The target is a C_GCAxxG_C_C family protein from Ruminococcus, or possibly one domain of it. The binding site was a mostly helical surface with a few adjoining loop residues, and the binder was a 113-residue nanobody.

Target sequence: MKENAIKAAEYHKSGLSCSASVLSAFRNEISLDEKQAVLTAMPMAGGRMTKCGAVLAAEYVIRNKYPDDIAEKKVNDFEKKFISMNKSVICRELKGTGTGKVLRSCRGCVMDSAEILSEIIQDNNV

Starting nanobody: QVQLVESGGGLVQPGRSLRLSCAASGYPLSLYLVAWYRQAPGKQRELVASINILGNTYYADSVKGRFTISRDNGKNTVYLQMNSLKPEDTAVYYCNVKVFDYWGQGTQVTVSS

Residues are numbered sequentially along each chain, not by an antibody scheme. Each round mutated the best nanobody so far, the incumbent, and was compared with it. All structures and outcomes were computed, and none was confirmed by experiment.

## Round 1: L31P and L54A

In CDR1, L31 packed against the target's Q36 and L39, and its backbone hydrogen-bonded to target Y60. L54, in CDR2, only grazed target I30 and N64. Changing them to proline and alanine brought a large predicted loss, with no reliable pose. Proline may have distorted the loop, though the two mutations could not be separated.

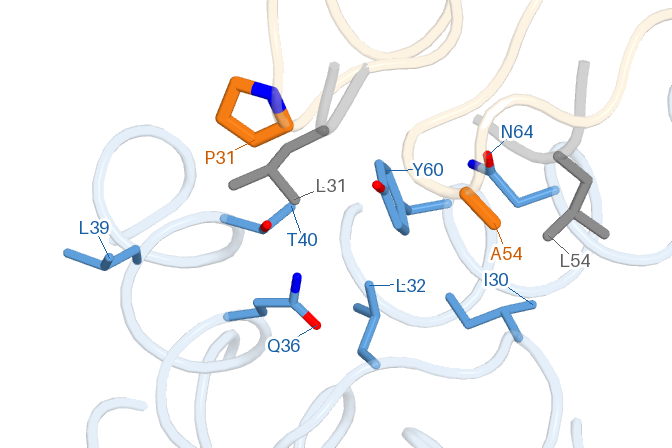
L31P and L54A near target I30, Q36, L39, Y60 and N64, with old side chains in gray, new ones in orange and target residues in blue. Only one of the repeated predictions is pictured each time, with dashes for its possible hydrogen bonds; the description keeps to bonds found in a majority of the models.

## Round 2: Y27I and L31R

Both mutations fell in CDR1, where Y27 rested on the target's P43 and L31 on its Q36 and L39. Predicted affinity fell sharply, and the binding mode became uncertain. A charged arginine may have suited leucine's greasy contact poorly, but Y27I could also have contributed.

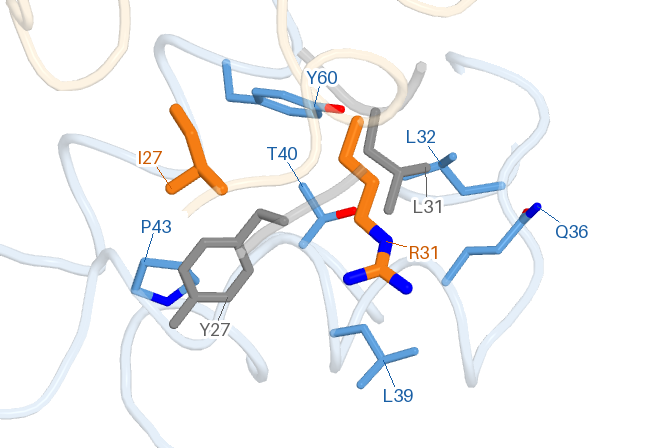
L31R and Y27I beside target Q36, L39, P43 and Y60.

## Round 3: I53L and F100L

I53, in CDR2, sat against target I30, L32, Y60 and N64, with a backbone hydrogen bond to N64. F100, in CDR3, touched target P43 and M49. Making both leucine was disfavored by the calculation, which found no dependable pose. Both positions stayed hydrophobic, so shape or size probably mattered at one or both.

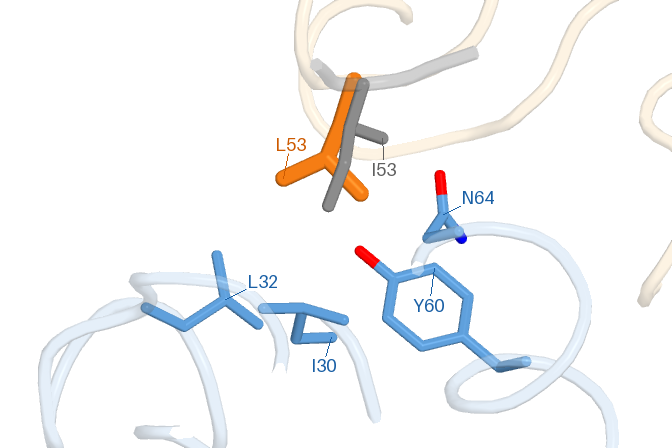
I53L among target I30, L32, Y60 and N64.

## Round 4: L33A and G55D

L33, in CDR1, brushed the target's R63 and N64, while G55, in CDR2, had no consistent partner. With alanine and aspartate in their places, the modelled interface deteriorated badly and no pose was trustworthy. The sparse original contacts did not explain this, although replacing a glycine can strain a turn.

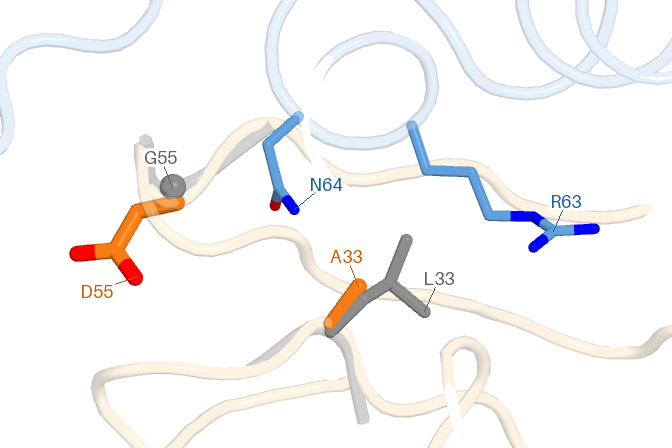
L33A and G55D with target R63 and N64.

## Round 5: V99K

V99, in CDR3, packed against the target's M44. Lysine there produced a large predicted loss and left the pose unresolved. The likely difficulty was fitting a long, charged side chain where a compact hydrophobic one had been.

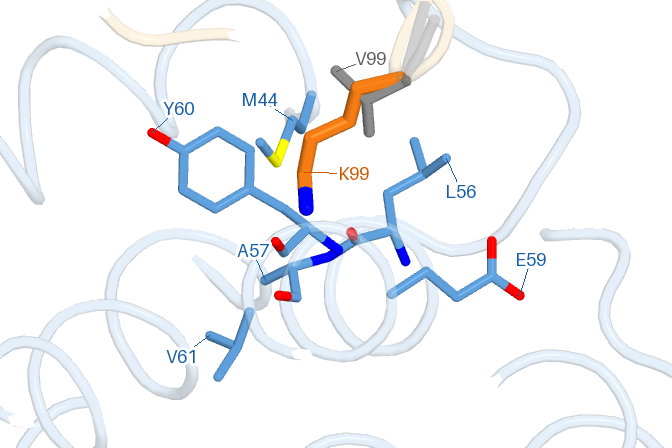
V99K laid onto the earlier design's pose, near target M44, L56, E59 and Y60.

## Round 6: Y58N and K98Y

Y58, by CDR2, leaned on the target's D68, and K98, in CDR3, lay along its R63. Predicted affinity fell when they became asparagine and tyrosine. No clear pose emerged to show whether losing one ring or adding the other was responsible.

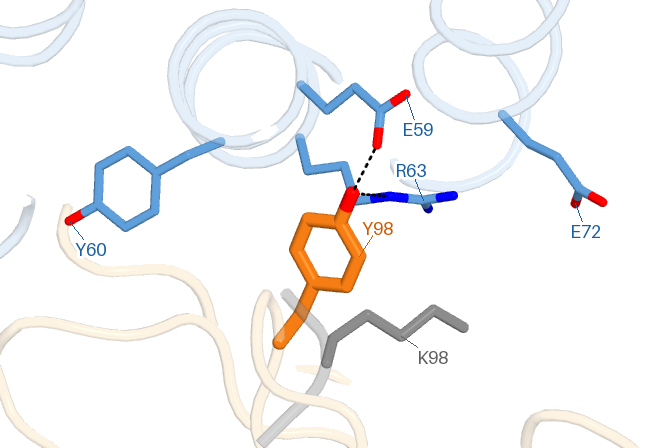
K98Y near target E59, Y60, R63 and E72.

## Round 7: Y27Q and L33Q

Glutamines replaced Y27, which lay on target P43, and L33, which skimmed target R63 and N64. The modelled interface improved, and this design became the incumbent.

Q33 hydrogen-bonded to the target's D68, while Q27 only grazed its L39. Nearby, binder N52 gained hydrogen bonds to the backbone of target R63 and Y66, and binder Y58 reached target D69. In exchange, binder P28 and L31 left target L39, and binder Y32 lost its bond to the target's T40 backbone. An amide facing an aspartate was a plausible source of the gain, though this round did not isolate it.

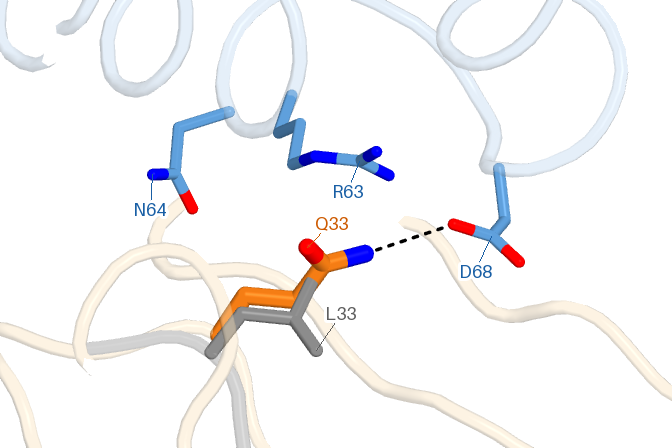
L33Q beside target R63, N64 and D68.

## Round 8: Y58G

The binder's Y58 now lay against both D68 and D69 of the target. Glycine in its place was strongly disfavored by the calculation, and no convincing pose remained. The ring probably supplied packing surface that a residue without a side chain could not.

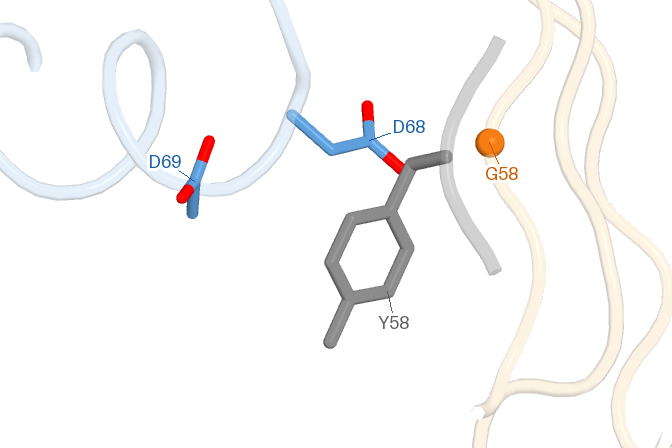
Y58G next to target D68 and D69.

## Round 9: Q33T

Q33, the hydrogen-bond partner of target D68, became threonine. The result was a large predicted loss, with no settled pose. Threonine is polar too, but it is shorter and branches near the backbone, so it may have been unable to reach the aspartate.

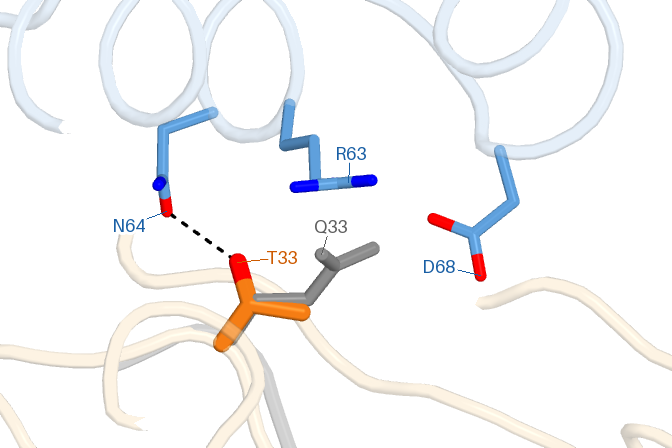
Q33T with target R63, N64 and D68.

## Round 10: F100L

In the incumbent, F100 spread across the target's T40, P43, M44, M49 and Y60. With leucine there, predicted affinity rose, and the mutation was carried forward.

L100 touched only target P43. However, binder L31 returned to target L39, and binder Y32 regained its packing and backbone hydrogen bond at target T40. Binder N52 lost its bond to target Y66, and binder K98 a salt bridge to target D68. The smaller side chain may have let CDR1 settle closer. The same mutation had been part of round 3's predicted loss, which suggested that I53L or the earlier background had been the problem.

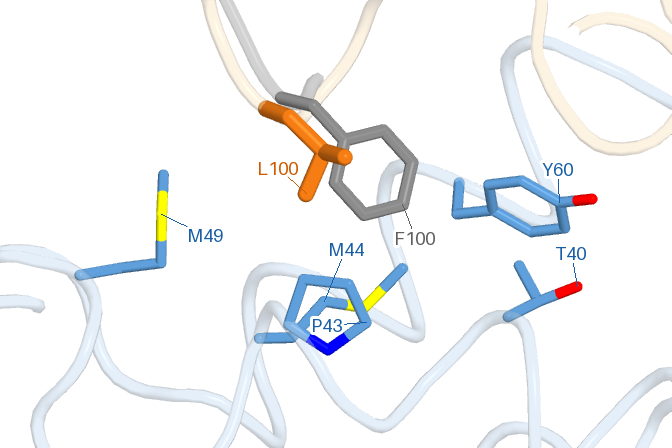
F100L near target T40, P43, M44, M49 and Y60.

## Round 11: Q33L and L54V

Q33, bonded to target D68, reverted to leucine, and L54, resting on target I30, shrank to valine. The modelled interface deteriorated.

L33 packed against target R63 without the hydrogen bond, and V54 only skimmed target I30 and N64. Binder P28 and V99 picked up target L39 and M44, respectively. Binder Y32 lost target Y60, V99 lost target E59, and N52 lost a bond to the target's N64 backbone. The extra packing apparently did not cover these losses.

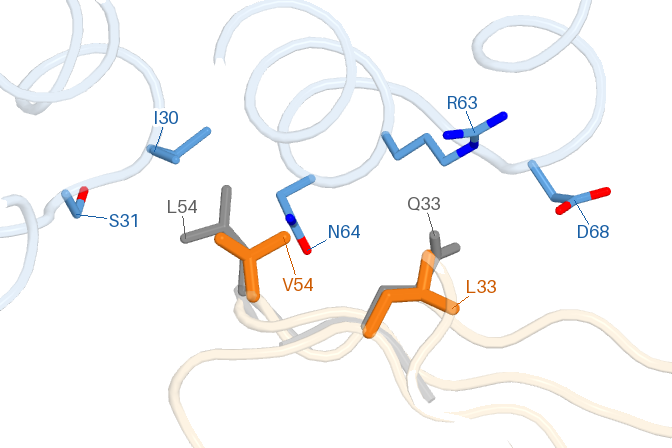
Q33L and L54V near target I30, R63, N64 and D68.

## Round 12: L54V

Here the only change was valine for L54, the binder residue lying on target I30. Predicted affinity was essentially unchanged, and the incumbent stayed. V54 made just glancing contact with target I30 and N64, so leucine's packing seemed dispensable. That pointed to Q33L as the cost in round 11.

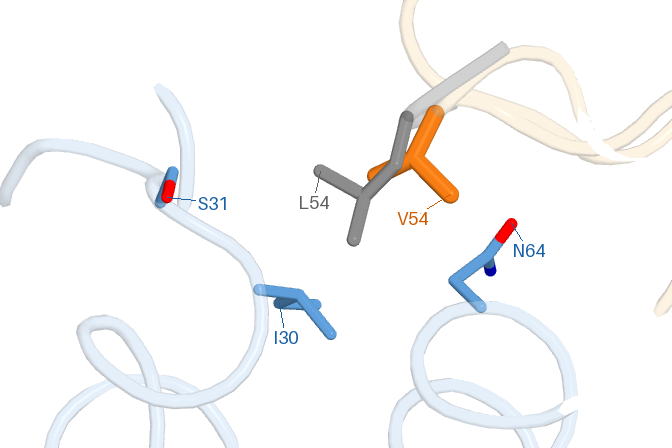
L54V beside target I30, S31 and N64.

## Round 13: Q33L

Leucine alone replaced Q33, the partner of target D68. This gave a predicted loss. L33 again lay on target R63, and binder V99 slipped off target E59. Since leucine cannot donate a side-chain hydrogen bond, the result supported a real role for the glutamine–aspartate pairing in the model.

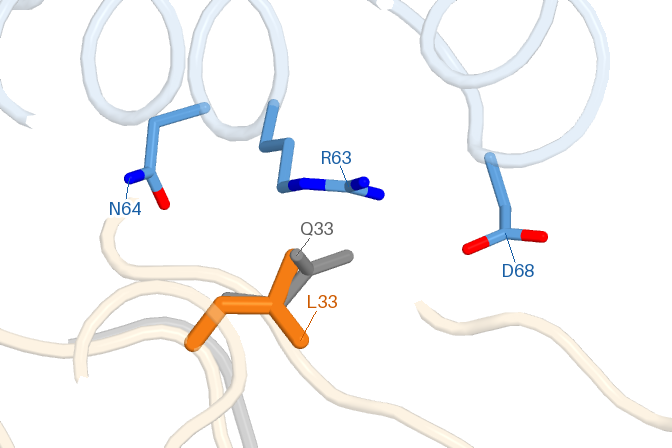
Q33L with target R63, N64 and D68.

## Round 14: Q33L and Y102F

The same change to Q33, at target D68, came with phenylalanine for Y102, a CDR3 residue that grazed target P43. The pair was disfavored by the calculation.

F102 packed on target P43, L33 on target R63, and binder P28 on target L39. Binder Y32 and V99 lost target Y60 and E59, respectively. Once more, added hydrophobic contact did not appear to replace the hydrogen bond.

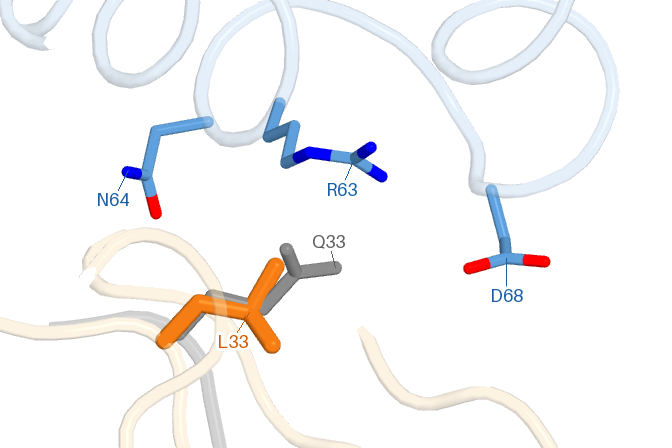
Q33L near target R63, N64 and D68.

## Round 15: Q27M and L54V

Q27 lightly touched the target's L39, M42 and P43, and L54 rested on its I30. Methionine and valine in their places gave a predicted gain, making this the new incumbent.

M27 had no persistent target contact, and V54 just brushed target I30 and N64. Because L54V alone had been neutral, Q27M probably made the difference, by itself or in combination. The contacts did not reveal why.

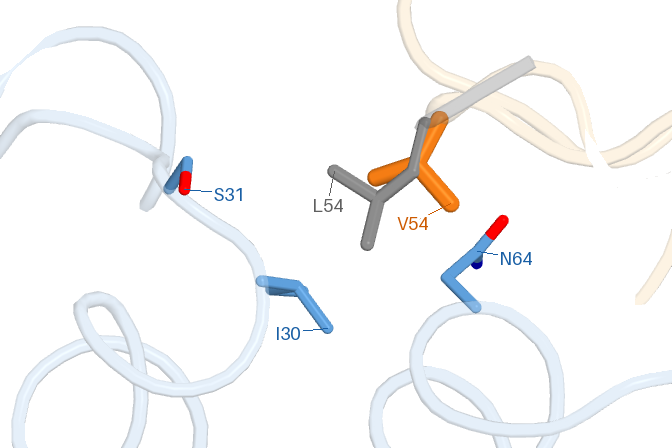
L54V near target I30, S31 and N64.

## Round 16: L100Y

L100, which sat on the target's P43, became tyrosine. Predicted affinity fell steeply. Y100 touched both P43 and M49 of the target, but binder K98 lost target R63, and binder V99 lost target L56 and E59. As phenylalanine had also fared worse than leucine here, an aromatic ring may have been too bulky for the neighboring residues to seat well.

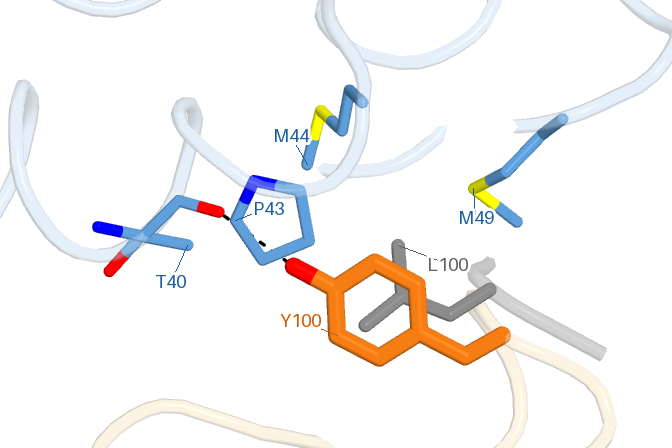
L100Y among target T40, P43, M44 and M49.

## Round 17: L31F and L100S

Phenylalanine replaced L31, which packed on target Q36 and L39 and bonded through its backbone to target Y60. Serine replaced L100, on target P43. The modelled interface deteriorated severely, leaving no credible pose. Crowding at position 31, lost hydrophobic contact at position 100, or both could have been responsible.

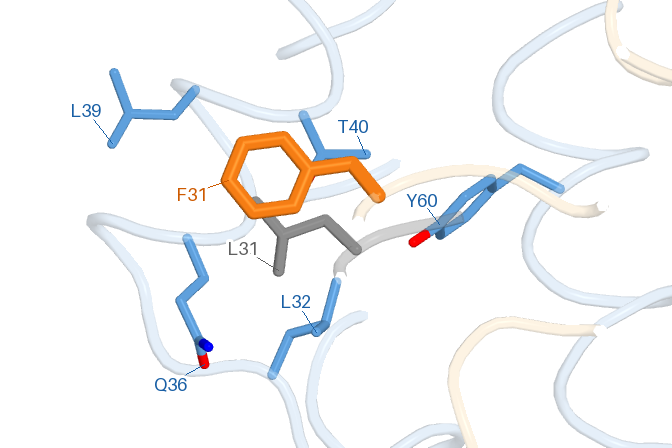
L31F beside target L32, Q36, L39, T40 and Y60.

## What this target wants

The best design came from round 15. It differed from the start by Y27M, L33Q, L54V and F100L, and was strongly favored over it by the calculation, with a confidently modelled interface.

Final nanobody: QVQLVESGGGLVQPGRSLRLSCAASGMPLSLYQVAWYRQAPGKQRELVASINIVGNTYYADSVKGRFTISRDNGKNTVYLQMNSLKPEDTAVYYCNVKVLDYWGQGTQVTVSS

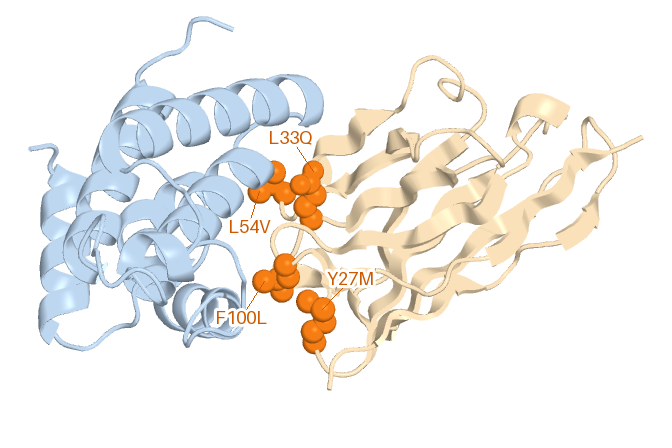
The final complex, with the target in pale blue, the binder in pale orange and side chains that differ from the start as orange spheres.

The predictions favored aliphatic side chains on the target's hydrophobic patches. The binder kept L31 on target Q36 and L39, and I53 against target I30, L32, Y60 and N64. Its V99 lay on target L56, E59 and Y60, and its L100 on target P43. Every variant that changed L31 or I53 brought a predicted loss, though always with a second mutation present.

On the polar side, the predictions favored glutamine at binder position 33, long enough to hydrogen-bond to target D68, with the ring of binder Y58 against the same aspartate. Binder Y32 and N52 bonded to the target backbone at T40 and R63. Binder K98 formed a salt bridge with target E72, despite lying close to the like-charged R63. Position 54 accepted leucine or valine, and methionine was favored at 27 without a steady contact.

The calculations argued against leucine or threonine at binder position 33, glycine at 58, lysine at 99 and aromatic rings at 100, where touching more of the target came with a poorer predicted interface.